Side-chain recognition of mycobacterial YbaB by an antibody Fv

The surface covered by this antibody on YbaB, a nucleoid-associated protein from Mycobacterium, consisted of a set of β-strands with adjoining loops and helices. Small nonpolar side chains lay there among acidic residues and an arginine.

The target sequence was: MRPEVEQLLQQWNSVLSLLDEQVERMRTEAFAVSDQTGTVEITVNGQLRLVDLRIDPGILGLGAQEVSERINEALSEAMVFANENVDAEVSELESRVVEALAKLRDSPPAQ

The starting Fv was: VH: QVQLQESGPGLVKPSQTLSLTCSFSGFSLATDPGFVGWIRQPSGKGLEWLAYIYIDDEKYYNPSLKSRLTISKDTSKNQVSLKITSVTAADTAVYFCARGSFSYFDYWGQGTLVTVSS VL: DIQMTQSTSSLSASVGDRVTITCRASQRISLPVAWYQQKPGKAVKLLIYYARRLESGVPSRFSGSGSGTDYTLTISSLQQEDFATYFCQQHSDYTFTFGQGTKLEIK

Predicted starting complex, target first:
Amino acid sequence: MRPEVEQLLQQWNSVLSLLDEQVERMRTEAFAVSDQTGTVEITVNGQLRLVDLRIDPGILGLGAQEVSERINEALSEAMVFANENVDAEVSELESRVVEALAKLRDSPPAQ
Amino acid sequence: QVQLQESGPGLVKPSQTLSLTCSFSGFSLATDPGFVGWIRQPSGKGLEWLAYIYIDDEKYYNPSLKSRLTISKDTSKNQVSLKITSVTAADTAVYFCARGSFSYFDYWGQGTLVTVSS
Amino acid sequence: DIQMTQSTSSLSASVGDRVTITCRASQRISLPVAWYQQKPGKAVKLLIYYARRLESGVPSRFSGSGSGTDYTLTISSLQQEDFATYFCQQHSDYTFTFGQGTKLEIK
């Protein structure tokens, strides 16, 4: 295999590795938020999947509608929080991809 | 202002029962969310969680110590108590009470030293 | 039972330095860690909960990050009052486990 083709494949694999790392990060990281009363805690991952739900036992007597409203508030806030963090992660990834692609332009001449 | 303060015997003889009381203000286990728990720290060592209790009397204990621990509350006095039976020198530590919310402890007492010695 | 390991027991740094303290869980944890500051003769202070959320009243030079098994606490520009012992803490299955602590000392 020609050295310049081998270098290109190594650079491409580096970019693919950065993308794979971000997908795994989004699947495994957790973003937790509580409602304004501090009685419901929602945890979502970077793909906005529900990971955990916690309810303070002191509010279970308030009835299903009130508990449901606090769950929905905490979920909405958790999604906002997760999206903000993921947006920052994607911006960092874009910079790393741009840097990795710039190394292709600086590759040594073919031998 | 959330405040917690531990009180205990200072010195306990081996094989006896250690009794601790946490008095708190600025919140109520009768009306406010959260739990109160106990954490200890042997001299020069890390922190070890012991137990916590919720408003509905649900109790959770460190599994390695569960057979020796009893946590209880007196809501009218804003107090939470911990008992540790059959103490040894290994139970010598600073004992903290703390208020918690779900997965963390947001307000801690100053701690009280308990020494187990004959 | 999940163990939390702080591989560095003591760390020396100067005022103005950027400091990073690490914590590793023995297996993947589903809830993000909390970080605490302890100074002699003072109550333990919560700094960070949910891995990256700053507790009210904590200076913005403190930040947290991590996921899965690896978590960090960062102090962006170390101040005189930041010399203390720092603990990470995990919560799962209704139990709590703390790291053994990292003492941050003046260089």

Residues are numbered sequentially along each chain, without an antibody numbering scheme. At the start, the heavy chain covered the target around Thr39, Asp56 and Pro57, while the light chain lay over the strands and reached the helical Phe81. Each variant was made from, and compared with, the best design so far, called the reference. All structures and changes in binding were computed predictions, and none was measured experimentally.

Variant 1. The light-chain substitution p.Arg53Gly removed a CDR-L2 side chain that only grazed target Val33. Predicted binding was reduced. Glycine made no stable contact, although heavy-chain Ser103 gained a hydrogen bond to target Glu41. Losing a positive charge near an acidic surface, or loosening the loop, may have been the cost.

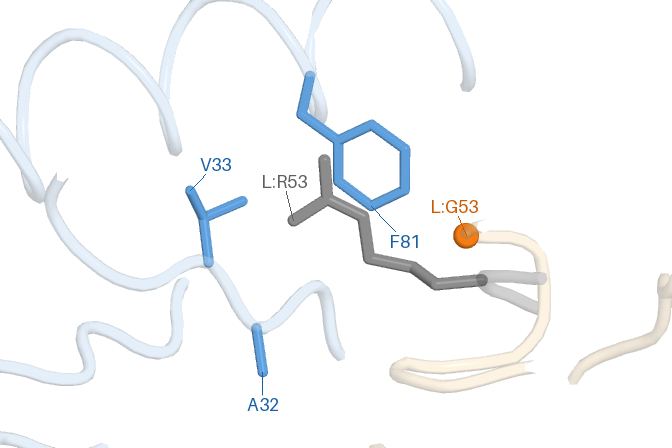
Light-chain p.Arg53Gly is shown with the old side chain in gray, the new residue in orange, and target Ala32, Val33 and Phe81 in blue. Each close-up shows one of several predicted models, with close polar atoms joined by dashes; a bond that most other predictions lack is treated as absent in the text.

Variant 2. In CDR-L3, light-chain p.Tyr94Asp replaced a ring that rested against target Arg54. The change reduced predicted binding. Aspartate formed no salt bridge with that arginine, or any other lasting contact. Elsewhere, light-chain Leu31 met target Asp52 and light-chain Arg52 paired with target Glu29, but these gains apparently did not replace the aromatic packing.

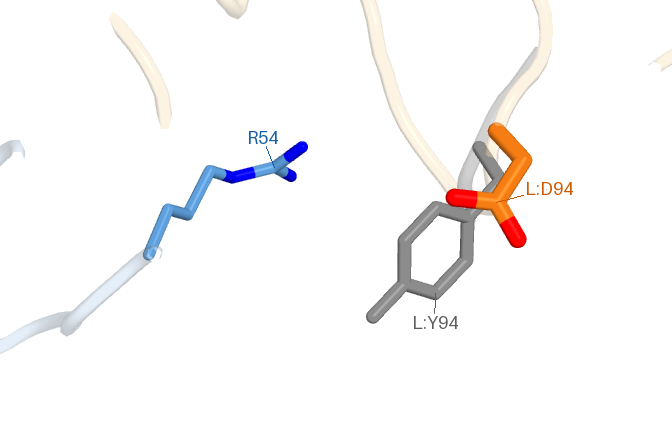
Light-chain p.Tyr94Asp is shown beside target Arg54.

Variant 3. Heavy-chain p.Tyr54Phe/light-chain p.Tyr50Phe removed two hydroxyl groups. The heavy-chain tyrosine had lain against target Pro57; the light-chain tyrosine had covered target Ala32, Val33 and Glu41 and hydrogen-bonded to the glutamate. Predicted binding was reduced for the pair. Heavy-chain Phe54 touched target Asp56 and Pro57, whereas light-chain Phe50 shifted to target Ser34, and heavy-chain Pro33 lost target Asp56. The missing bond to Glu41 was a plausible cause, although neither substitution was tested alone.

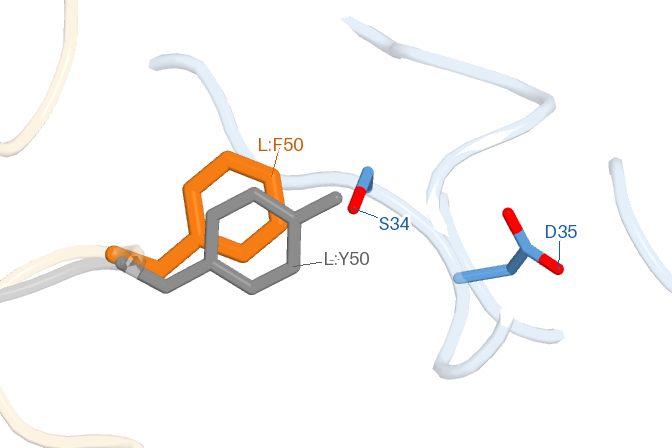
Light-chain p.Tyr50Phe is shown near target Ser34 and Asp35, with the old binder laid onto the new pose.

Variant 4. Heavy-chain p.Asp56Tyr/p.Ser103Lys changed an aspartate that lay against target Pro57 and a serine that brushed target Glu41. Predicted binding was greatly reduced, and the Fv could not be placed reliably. Either larger side chain might have crowded the interface, but there were no dependable contacts to show this.

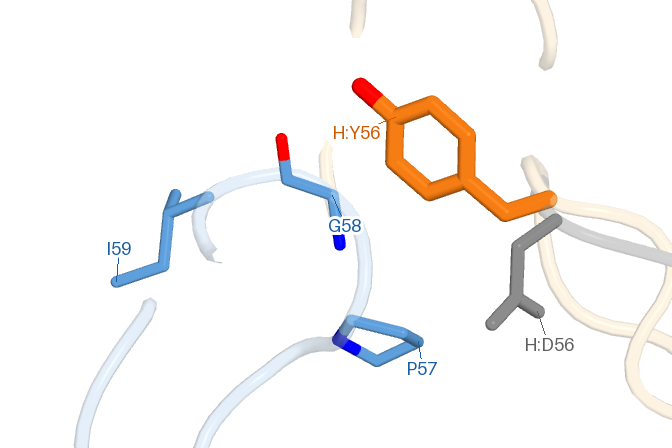
Heavy-chain p.Asp56Tyr is laid onto the earlier pose, near target Pro57, Gly58 and Ile59.

Variant 5. Heavy-chain p.Phe102Asn/light-chain p.Arg52Trp altered CDR-H3 and CDR-L2. The phenylalanine had nestled between target segments Gly38 to Glu41 and Arg54 to Asp56, and the arginine had leaned on target Phe81. Together the substitutions sharply reduced predicted binding and left no trustworthy model of the complex. Loss of the enclosed phenyl ring was a likely cause, though the tryptophan may have contributed.

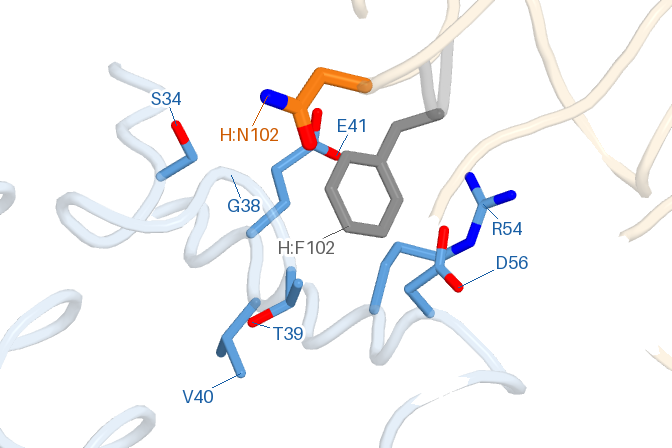
Heavy-chain p.Phe102Asn is laid onto the earlier pose, among target Gly38, Thr39, Val40, Glu41, Arg54 and Asp56.

Variant 6. Light-chain p.Tyr50Ile put a branched aliphatic residue in place of the tyrosine that contacted target Ala32, Val33 and Glu41. A large reduction in predicted binding followed, and the binding geometry became uncertain. Isoleucine offers neither a flat ring nor a hydroxyl for Glu41, which probably explained the loss.

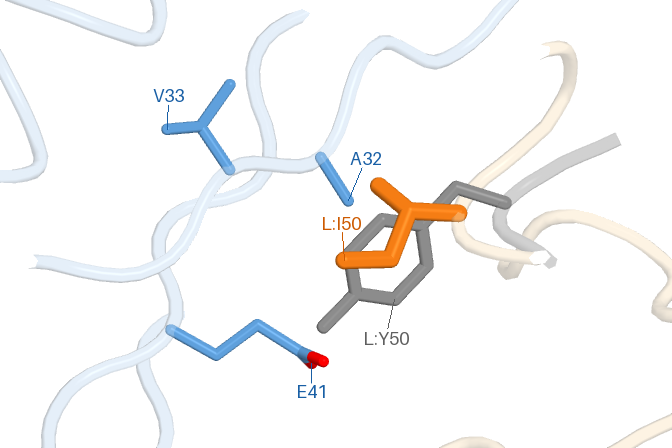
Light-chain p.Tyr50Ile is laid onto the earlier pose, beside target Ala32, Val33 and Glu41.

Variant 7. Heavy-chain p.Ile55Trp enlarged a CDR-H2 residue in marginal contact with target Gly58. Predicted binding was reduced. No reliable pose emerged, so crowding by the indole ring remained only a conjecture.

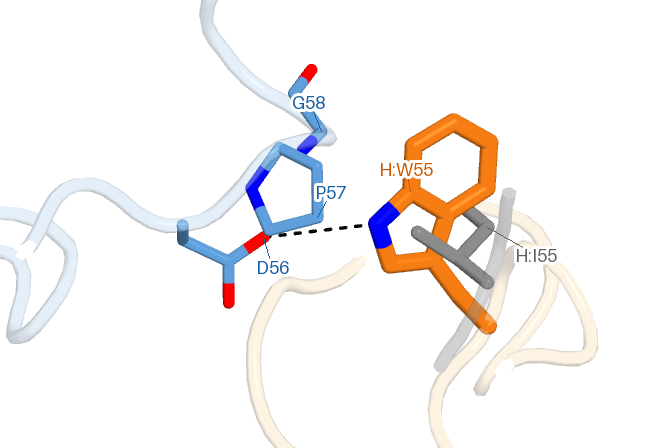
Heavy-chain p.Ile55Trp is shown with target Asp56, Pro57 and Gly58.

Variant 8. Light-chain p.Leu31Ile moved the branch point of a CDR-L1 side chain that had no persistent target contact. This left predicted binding essentially unchanged, and the starting design remained the reference. Isoleucine skimmed target Glu41, Asp52 and Arg54, presumably too lightly to matter.

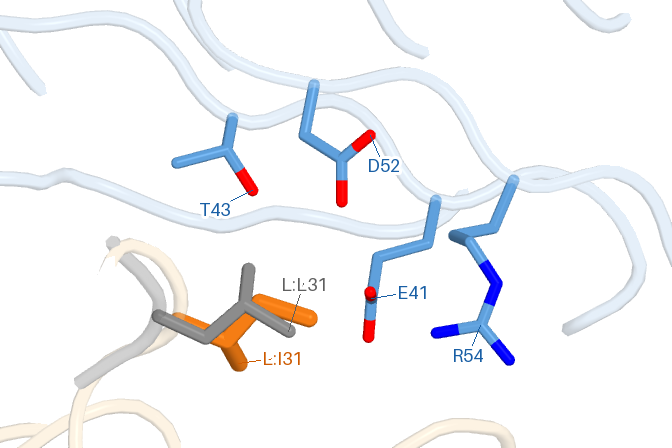
Light-chain p.Leu31Ile is shown with target Glu41, Thr43, Asp52 and Arg54.

Variant 9. Light-chain p.Pro32Arg replaced the adjacent proline, which also lacked a stable target contact. Predicted binding was improved, and this variant became the reference. The arginine lay against target Ala32 and Glu41, formed salt bridges with Glu41 and Asp52, and hydrogen-bonded to Thr43. Its light-chain neighbors engaged too: Arg28 paired with target Glu29, Ser30 made a backbone-to-backbone hydrogen bond with target Ala32, and Leu31 met target Phe81. Charge complementarity and a loop freed from proline probably outweighed the nearby positive charge of target Arg54.

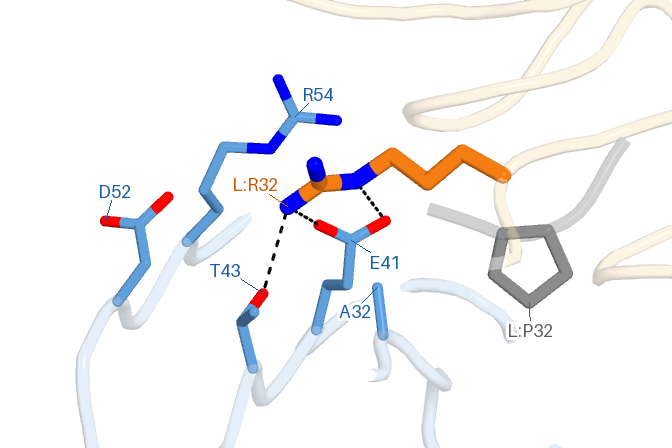
Light-chain p.Pro32Arg is shown with target Ala32, Glu41, Thr43, Asp52 and Arg54, with the old binder laid onto the new pose.

Variant 10. Light-chain p.Ser30Asn changed the serine that now touched target Ala30 and bonded to the backbone of target Ala32. With predicted binding about unchanged, the substitution was not kept. Asparagine bonded to the backbone of target Ala30 and lay against Phe31. Heavy-chain Ser101 and light-chain His91 gained hydrogen bonds to target Gly38 and Glu41, respectively, while light-chain Arg32 lost its salt bridge to target Glu41 and its bond to Thr43. Gains and losses seemed to cancel.

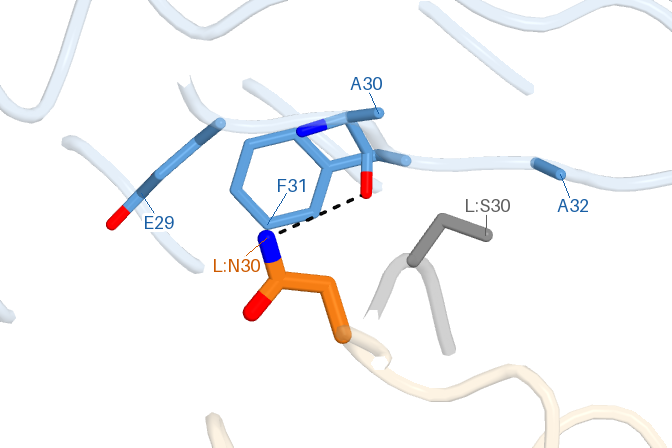
Light-chain p.Ser30Asn is shown along target Glu29, Ala30, Phe31 and Ala32.

Variant 11. Light-chain p.Tyr50Ile was made in the current reference, where the tyrosine covered target Ala32 to Ser34 and hydrogen-bonded to Glu41. Predicted binding was reduced, though less severely than in variant 6. Isoleucine only brushed that strand and lost Glu41. Heavy-chain Phe102 no longer touched target Gly38, whose backbone bonded to heavy-chain Ser101. The added CDR-L1 contacts may have cushioned the loss of the tyrosine.

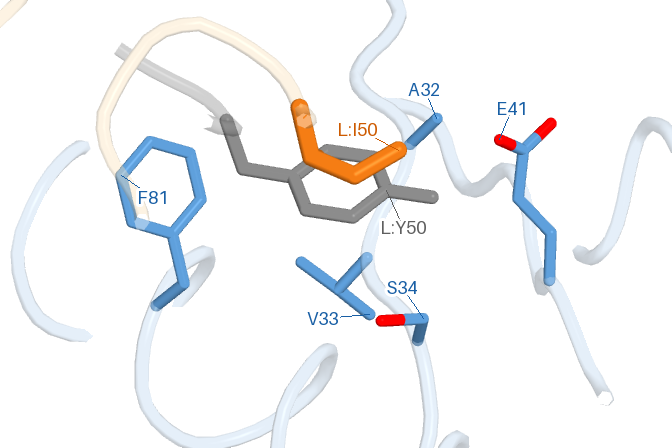
Light-chain p.Tyr50Ile is shown with target Ala32, Val33, Ser34, Glu41 and Phe81.

Variant 12. Light-chain p.Leu31Ser placed a small polar residue where leucine had rested on target Phe31 and Phe81. The substitution improved predicted binding and was carried into the reference. Serine made only glancing contact with target Ala30 and Phe31, so the contacts did not explain the gain. A smaller residue may have let the loop settle more easily.

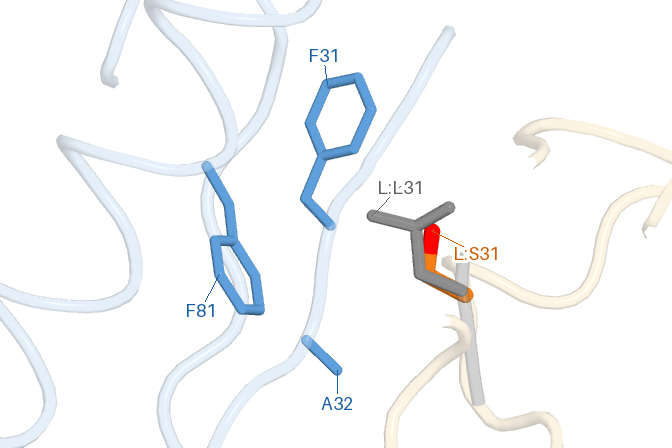
Light-chain p.Leu31Ser is shown with target Phe31, Ala32 and Phe81.

Variant 13. Heavy-chain p.Ile55Val shortened a side chain that by now lay against target Pro57. Predicted binding was effectively unchanged, and isoleucine was retained. Valine made the same contact, suggesting that the extra carbon contributed little.

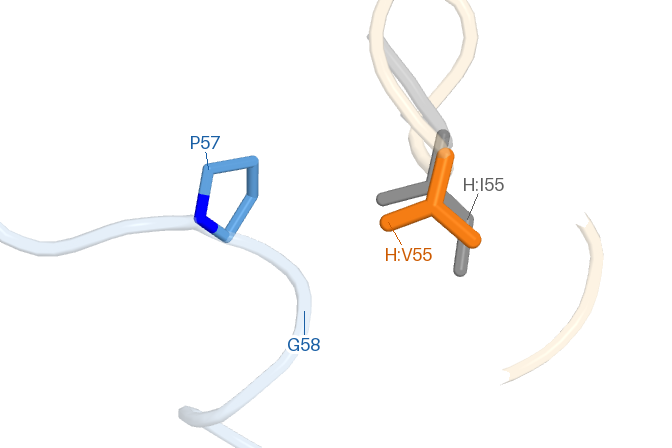
Heavy-chain p.Ile55Val is shown beside target Pro57 and Gly58.

Variant 14. Light-chain p.Arg53Lys/p.His91Glu altered CDR-L2 and CDR-L3. In the reference, the arginine touched target Val33, hydrogen-bonded to the backbone and side chain of Ser34, and paired with Glu77; the histidine hydrogen-bonded to target Arg54. Predicted binding was improved, and both substitutions were kept. Lysine preserved the arginine's contacts except the bond to the Ser34 side chain. The new glutamate formed a salt bridge with target Arg54, despite lying near target Glu41. Light-chain Arg32 gained packing against that Glu41, while hydrogen bonds from heavy-chain Ser103 and light-chain Gly68 were lost. The new ion pair was a plausible source of the gain, but the two substitutions were not tested separately.

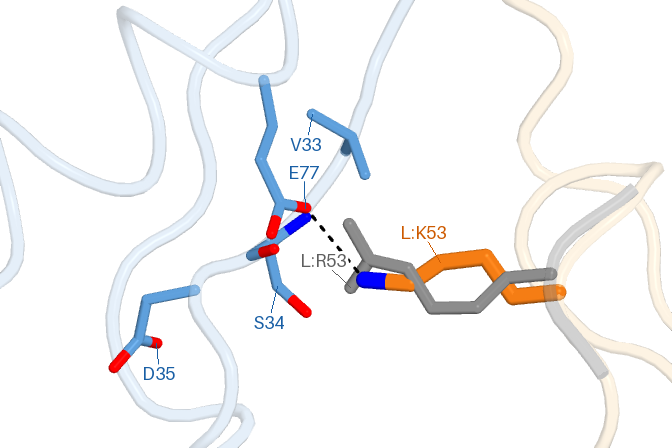
Light-chain p.Arg53Lys is shown with target Val33, Ser34, Asp35 and Glu77.

Variant 15. Heavy-chain p.Phe102Asp put a carboxylate in place of the ring lodged between target Gly38 to Glu41 and Arg54 to Asp56. This reduced predicted binding. Aspartate hydrogen-bonded to target Ser34 but kept only Gly38 of the former packing partners, and it sat close to target Glu41. Lost packing and charge repulsion probably both counted against it.

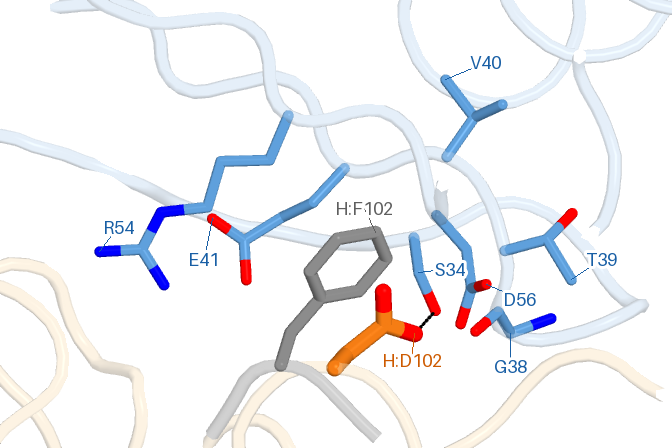
Heavy-chain p.Phe102Asp is shown among target Ser34, Gly38, Thr39, Val40, Glu41, Arg54 and Asp56.

The best design overall was variant 14, which carried light-chain p.Leu31Ser/p.Pro32Arg/p.Arg53Lys/p.His91Glu and an unaltered heavy chain. Its predicted binding was greatly improved over the start, and its interface was modelled with confidence.

Its sequence was: VH: QVQLQESGPGLVKPSQTLSLTCSFSGFSLATDPGFVGWIRQPSGKGLEWLAYIYIDDEKYYNPSLKSRLTISKDTSKNQVSLKITSVTAADTAVYFCARGSFSYFDYWGQGTLVTVSS VL: DIQMTQSTSSLSASVGDRVTITCRASQRISSRVAWYQQKPGKAVKLLIYYARKLESGVPSRFSGSGSGTDYTLTISSLQQEDFATYFCQQESDYTFTFGQGTKLEIK

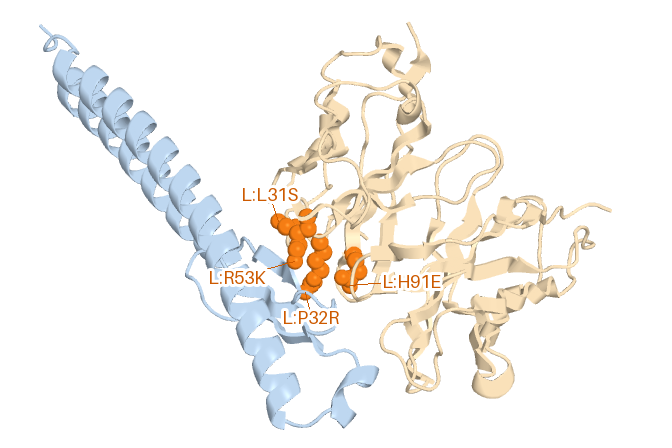
The whole final complex is shown with the target in pale blue, the binder in pale orange, and the side chains that differ from the start as orange spheres.

Against this surface, the predictions favored aromatic anchors combined with well-placed charges. The anchors were heavy-chain Phe102 between the target's Gly38 and Arg54 segments, light-chain Tyr50 with its hydroxyl on target Glu41, and light-chain Tyr94 against target Arg54. Arginine suited light-chain position 32, where it reached target Glu41 and Asp52, and a small serine was preferred to leucine beside it. A basic residue at light-chain position 53, facing target Glu77, and glutamate at light-chain position 91, facing target Arg54, were favored in combination.

The predictions disfavored exchanging the anchors for acidic or aliphatic residues where this was tried, even when an opposite charge lay nearby. They also disfavored glycine at light-chain position 53, tryptophan at heavy-chain position 55, and the joint enlargement of heavy-chain positions 56 and 103.